Researcher: The target is a DUF488 family protein from the Terrabacteria group. The site is a mostly helical surface, and the binder is a nanobody.

Target: MPNRPFVPSARRKRAYRGTRARIADNIRLKRIYDPPSEDDGYRVLSTRYWPRGVPKSAVDDYTTKTAPSRALLREFKHEGLAWEDYVPLYLDEMQSEEAKSAIKRLAERAKSGSMTLMCICEDARRCHRSLLKNLIIEAAR

Starting binder: EVQLVESGGGLVQAGESLRLSCAASGSDSIIILMGWYRQPPGKQREGVAAILSDGEELYAESVKGRFAISKANAKNTVYLQMNSLRPEDTAVYYCKVYAGFKSYWGQGTQVTVSS

Modeller: All structures and binding outcomes here are computed, not measured. Numbering is sequential along each chain, and residues are the binder's unless I assign them to the target.

Researcher: Is the mutant with p.Ile32Val and p.Leu33Val a better binder than our first template, the starting design?

Modeller: No, it is predicted to be far poorer. Both original CDR1 side chains rest on target Leu91, and the mutant cannot be placed reliably. Shortening them may leave that leucine poorly covered.

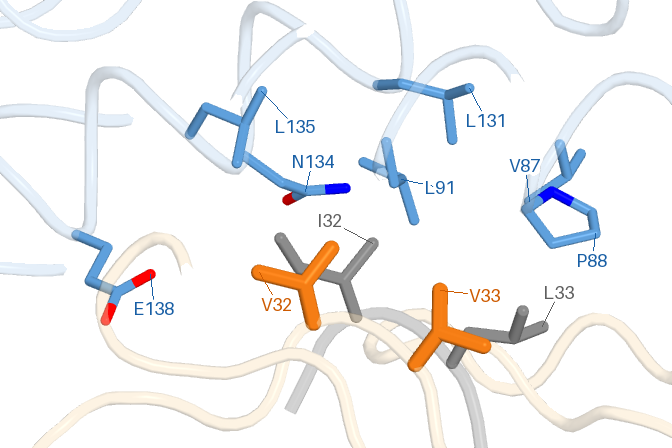
The swaps p.Ile32Val and p.Leu33Val near target Leu91 and Asn134, with old side chains gray, new ones orange and target residues blue. Here and below, any dashes link polar atoms that lie close in one sampled model; the text follows the consensus of the predictions, so the two can differ.

Researcher: How does p.Asp28Ser with p.Ser103Met rank?

Modeller: Below the template, by prediction. Position 28 loses its backbone hydrogen bond to target Arg141, while Met103 only grazes the target helix, apparently offering little in return.

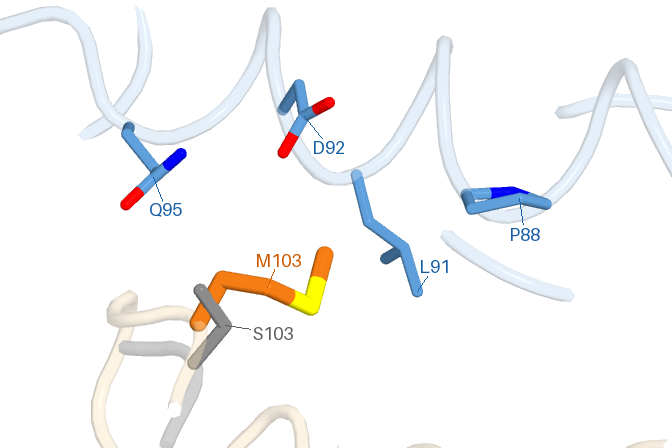
The swap p.Ser103Met near target Asp92 and Gln95.

Researcher: What is expected from p.Leu33Arg, p.Glu56Ile, p.Leu58Val and p.Gly100Met?

Modeller: Greatly diminished predicted binding, with no dependable pose. Arginine would bring charge beside target Leu91, and isoleucine cannot reproduce Glu56's bonds to target Trp83 and Arg126. Either could contribute.

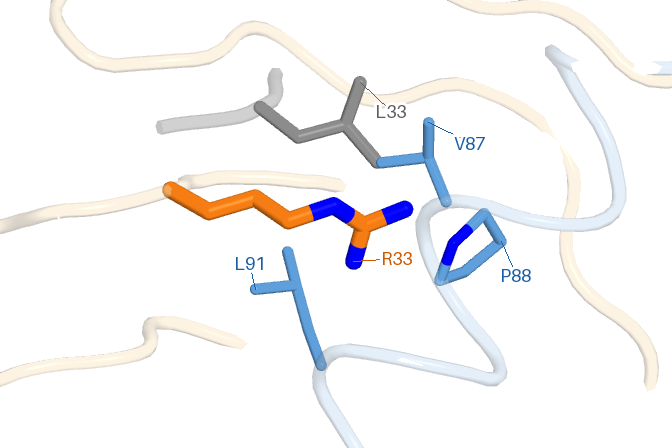
The swap p.Leu33Arg near target Val87, Pro88 and Leu91.

Researcher: Do p.Ile30Arg and p.Phe101Tyr strengthen or weaken binding?

Modeller: They are predicted to weaken it greatly. Arg30 loses target Ile137 and puts positive charge near target Arg20. Tyr101 gains a hydrogen bond but loses target Ile103 and Ala139, so this greasy patch may accommodate a hydroxyl poorly.

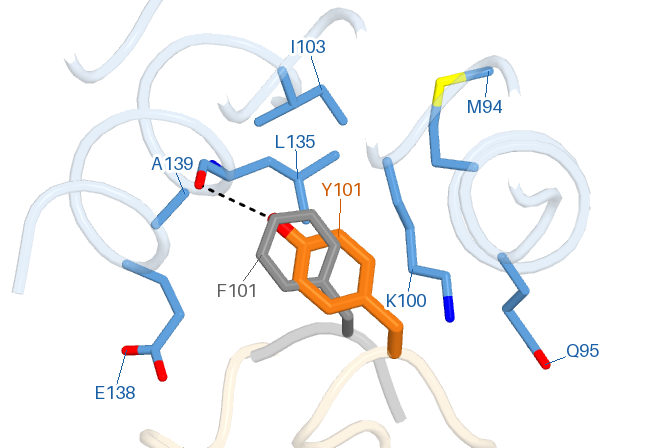
The swap p.Phe101Tyr near target Ile103, Leu135 and Ala139.

Researcher: After p.Asp28Thr, p.Ile30Met, p.Ser53Asn and p.Leu58Asp, is binding more or less avid?

Modeller: Far less avid, as modelled. The placement is too uncertain for contacts to explain why. One possibility is that aspartate, replacing a leucine that lies against target Glu84 and Val87, sets two negative charges together.

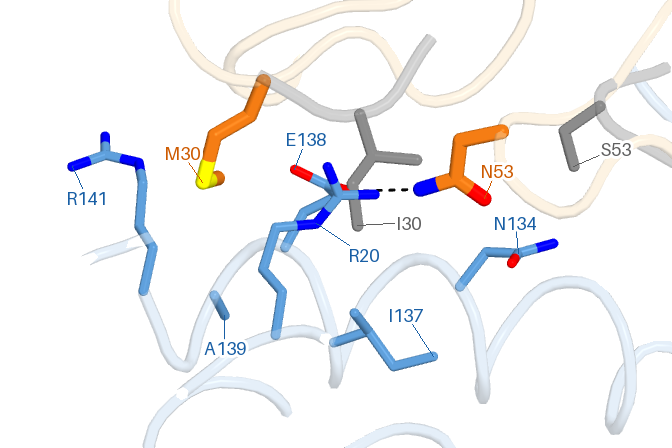
The swaps p.Ile30Met and p.Ser53Asn near target Arg20, Asn134 and Glu138.

Researcher: Do p.Ile30Pro and p.Leu33Phe make a better binder?

Modeller: Yes, by prediction, so this becomes the template. Phe33 reaches beyond target Leu91 to target Val87 and Pro88, and Tyr98 picks up target Leu135. Broader hydrophobic coverage may outweigh position 30's lost backbone hydrogen bond to target Glu138, which proline cannot donate.

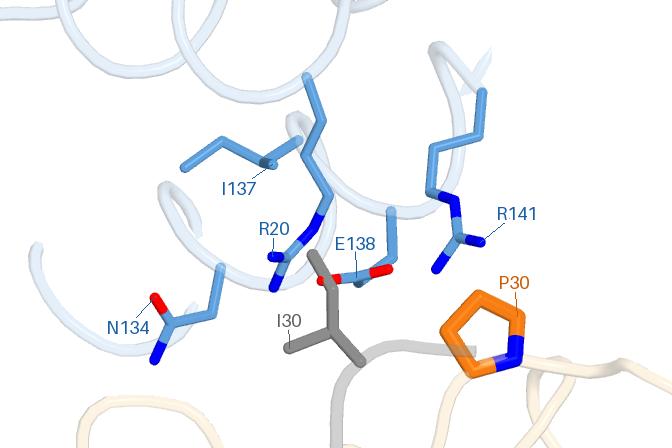
The swap p.Ile30Pro near target Glu138 and Arg141.

Researcher: Where does p.Pro30Ile with p.Glu56Gln rank?

Modeller: Above the template in predicted binding, and both swaps carry forward. Ile30 recovers its backbone bond to target Glu138 and its fit against target Arg20 and Ile137. Gln56 keeps the hydrogen bond to target Trp83, trading a salt bridge with target Arg126 for a bond to target Arg125's backbone. Ser29 and Ser53 also regain hydrogen bonds. Neither swap can take sole credit.

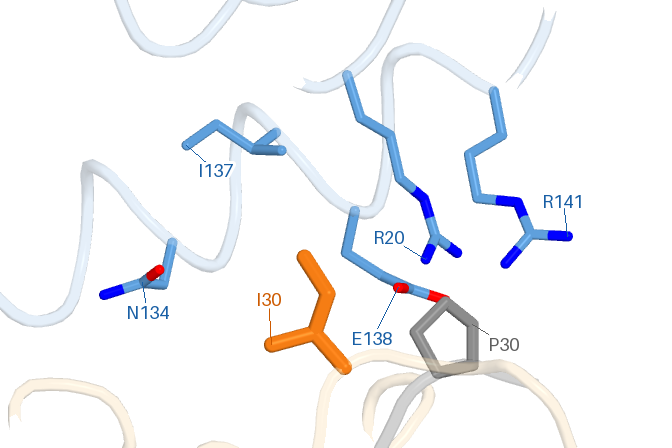
The swap p.Pro30Ile near target Arg20, Ile137 and Glu138.

Researcher: What should follow from p.Phe33Tyr, p.Tyr59Glu, p.Tyr98Phe and p.Ser103Thr?

Modeller: Improved binding is expected, and all four enter the template. Tyr33 covers target Val87, Pro88 and Leu91, the last of which Phe33 no longer holds in the outgoing template. Phe98 gives up a hydrogen bond but keeps its packing, Thr103 retains bonds to target Asp92 and Gln95, and position 59 remains peripheral. These small differences do not single out a cause.

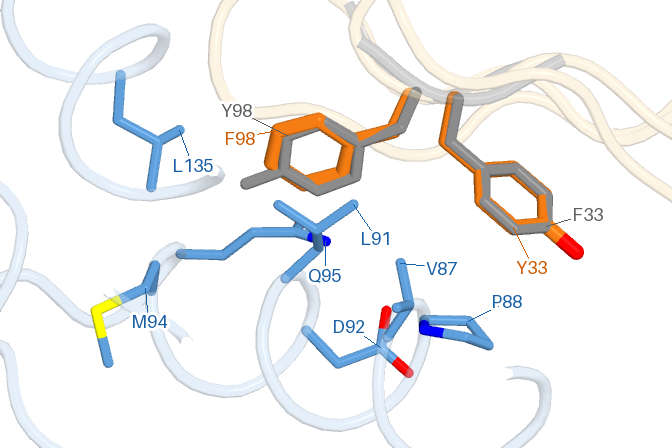
The swaps p.Tyr98Phe and p.Phe33Tyr near target Val87, Leu91 and Leu135.

Researcher: Would p.Ile32Tyr and p.Gln56Tyr strengthen or weaken binding?

Modeller: The prediction is a large weakening. Tyr32 adds contact with target Leu131, but Tyr56 loses both of glutamine's hydrogen bonds, and Asp28, Ile30 and Leu52 each lose a contact. The bulky rings may displace their neighbours.

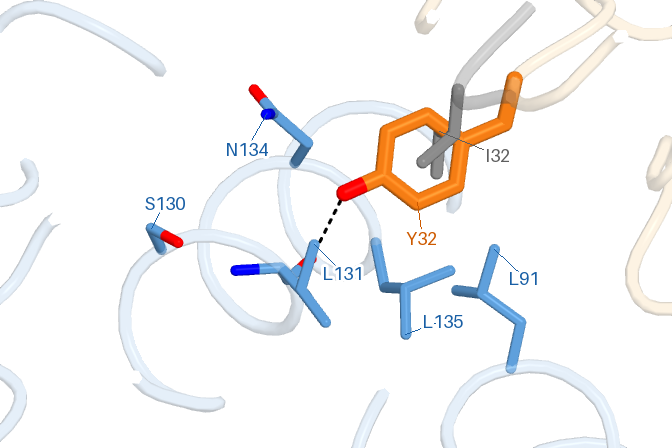
The swap p.Ile32Tyr near target Leu91, Leu131 and Asn134.

Researcher: With p.Asp28Ser, p.Asp54Thr, p.Gln56Asn and p.Glu59Tyr, does the nanobody bind more or less avidly?

Modeller: Less avidly, as computed. Thr54 cannot keep the salt bridge with target Arg125, and Asn56 has no stable partner, perhaps being too short to reach target Trp83. Position 28's backbone bond also moves from target Arg20 to target Arg141.

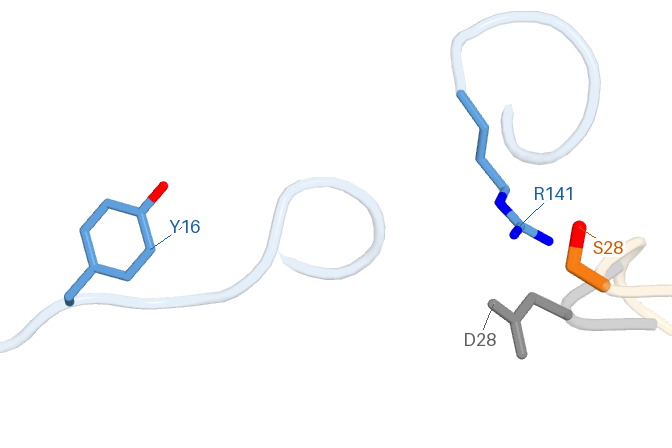
The swap p.Asp28Ser near target Tyr16 and Arg141.

Researcher: Is the mutant with p.Leu52Ile and p.Phe98Tyr a better binder?

Modeller: No, it is predicted to be on par, so the template stays. Tyr98 adds a hydrogen bond to target Leu91's backbone with the same packing, while Ile52 only brushes target Val87. Both swaps may be neutral, or they may cancel.

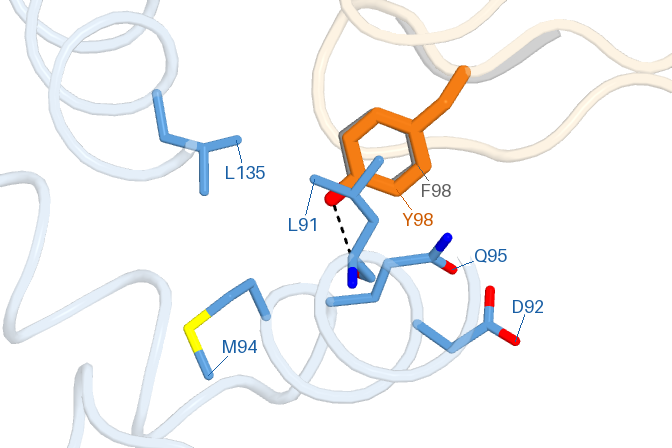
The swap p.Phe98Tyr near target Leu91, Gln95 and Leu135.

Researcher: How does p.Asp28Ser with p.Leu52Gln compare?

Modeller: Its predicted binding falls below the template's. Polar Gln52 loses leucine's packing against target Val87, and position 28 again switches to target Arg141. Asp54's salt bridge and Ile32's contact with target Leu135 also disappear, suggesting a wider loosening.

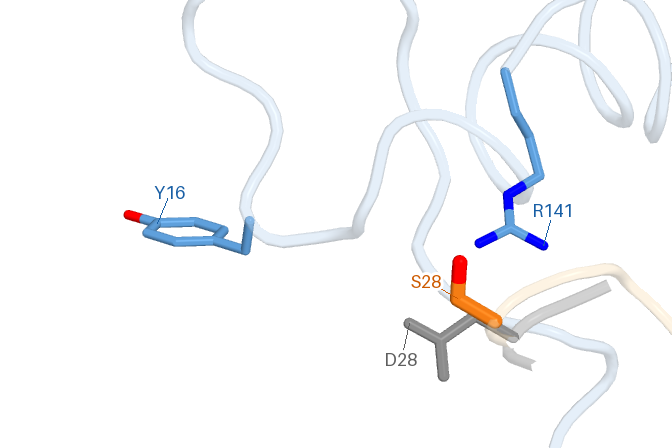
The swap p.Asp28Ser beside target Tyr16 and Arg141.

Researcher: What is the expected outcome of p.Asp54Tyr and p.Leu58Lys?

Modeller: Sharply diminished binding is expected. Tyr54 lies against target Arg125 but cannot pair with its charge. Lys58 stays by target Glu84 without forming a salt bridge and loses target Val87, as does Tyr33. Both charge pairing and hydrophobic cover seem to suffer.

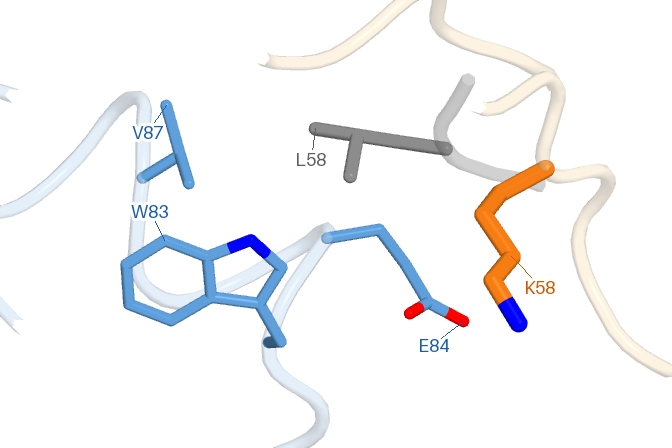
The swap p.Leu58Lys near target Trp83, Glu84 and Val87.

Researcher: Is binding strengthened or weakened by p.Ser29Val and p.Tyr33Asp?

Modeller: Greatly weakened, by prediction. Val29 lacks the hydroxyl that bonds to target Glu138. Asp33 loses target Val87 and Pro88 and leaves a charge against target Leu91, which is probably costly.

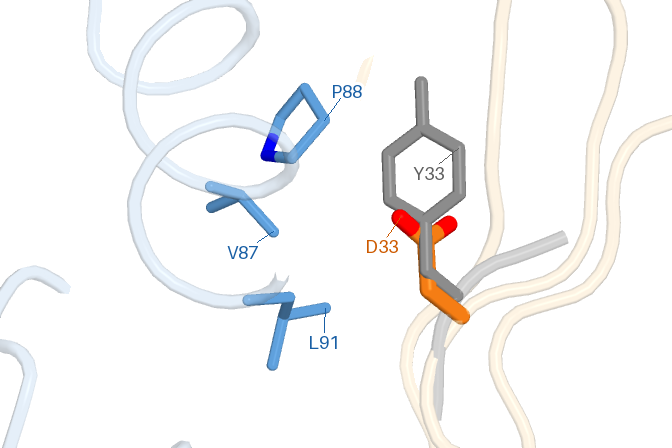
The swap p.Tyr33Asp near target Val87, Pro88 and Leu91.

Researcher: After p.Asp28Asn, p.Leu58Tyr, p.Gly100Leu and p.Phe101Asn, is binding more or less avid?

Modeller: Much less avid, as modelled. Small, polar Asn101 loses the ring's contacts with target Lys100, Ile103 and Ala139. Tyr58 loses target Val87, and Leu100 scarcely meets the target. Lost hydrophobic packing is a plausible cause.

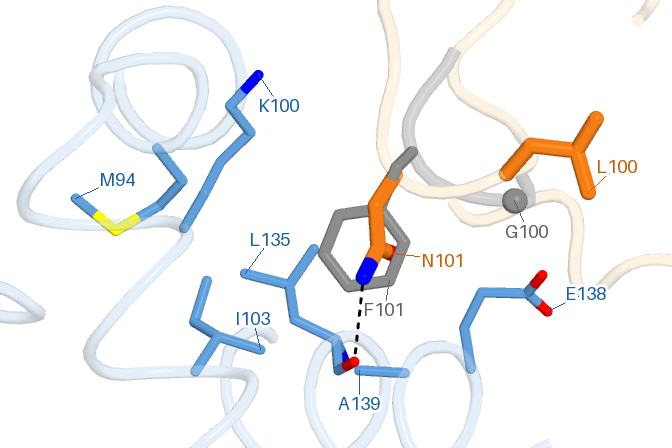
The swaps p.Phe101Asn and p.Gly100Leu near target Ile103, Leu135 and Glu138.

Researcher: Do p.Ser29Lys, p.Ile32Trp, p.Leu52Ile and p.Lys96Arg give a better binder?

Modeller: No, a far poorer one is predicted. Arg96 gains a salt bridge with target Asp92, but positions 28, 29 and 30 all lose their hydrogen bonds. The larger Trp32 or Lys29 may push CDR1 out of place.

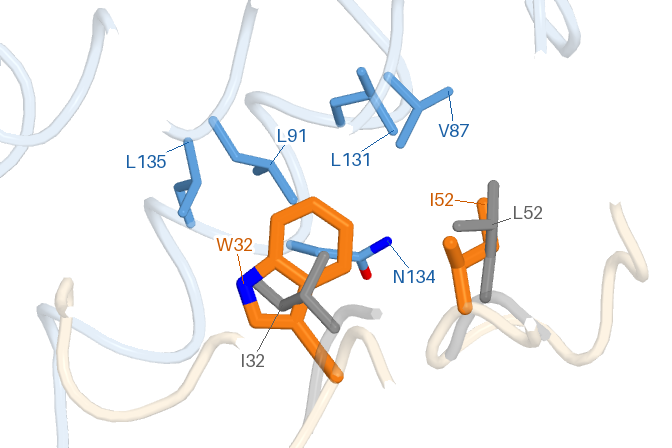
The swaps p.Ile32Trp and p.Leu52Ile near target Val87, Leu91 and Leu131.

Researcher: How should p.Ile32Thr with p.Leu52Tyr be ranked?

Modeller: Far below the template in predicted binding. With no trustworthy pose, the reason is conjecture: threonine offers less hydrophobic surface to target Leu91 and Leu135, and tyrosine may crowd target Val87.

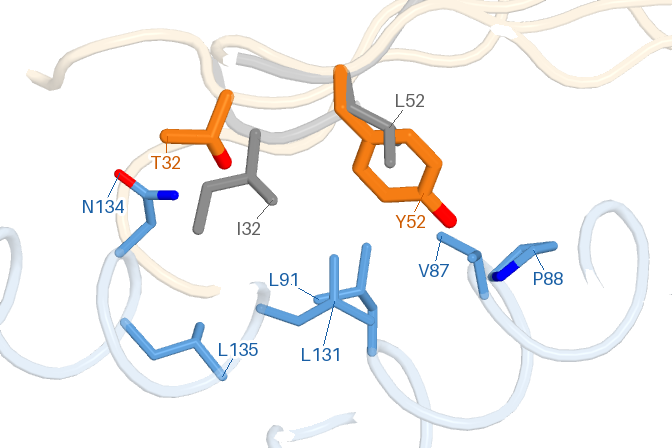
The swaps p.Ile32Thr and p.Leu52Tyr, laid onto the template's pose, near target Val87, Leu91 and Leu135.

Researcher: Which design is best overall?

Modeller: The one differing from the start by p.Leu33Tyr, p.Glu56Gln, p.Tyr59Glu, p.Tyr98Phe and p.Ser103Thr. It is predicted to bind far better than the starting design, with a confidently modelled interface.

Final binder: EVQLVESGGGLVQAGESLRLSCAASGSDSIIIYMGWYRQPPGKQREGVAAILSDGQELEAESVKGRFAISKANAKNTVYLQMNSLRPEDTAVYYCKVFAGFKTYWGQGTQVTVSS

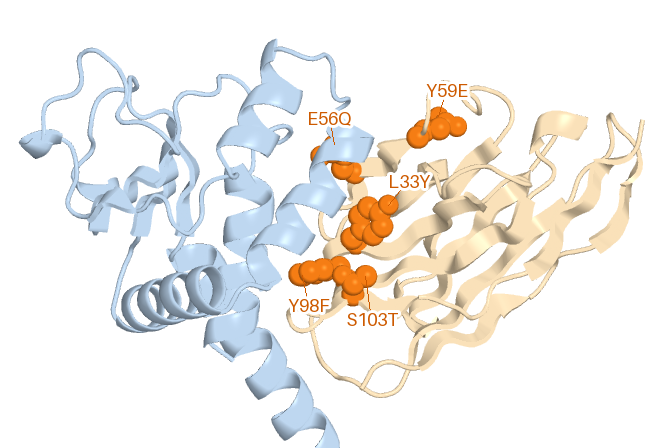
The whole final complex, with the target pale blue, the binder pale orange and side chains that differ from the start as orange spheres.

Researcher: What does this target want from a binder?

Modeller: The predictions favor a hydrophobic centre. Ile32 and an aromatic ring at 33 cover target Leu91 and its surroundings, joined by phenylalanine or perhaps tyrosine at 98. Leu52 and Leu58 meet target Val87, and Phe101 sits against target Ile103, Leu135 and Ala139.

Around that centre they favor well-placed polar bonds: Asp28's backbone to target Arg20, Ser29 and Ile30's backbone to target Glu138, Ser53 to target Asn134, Asp54 to target Arg125, Gln56 to target Trp83, and a small hydroxyl side chain at 103 to target Asp92 and Gln95.

They disfavor charge at 33 or 58, arginine at 30, smaller or bulkier replacements for Ile32, and more polar residues at 52 or 101. Every mutant combines swaps, so these preferences for individual positions remain inferences.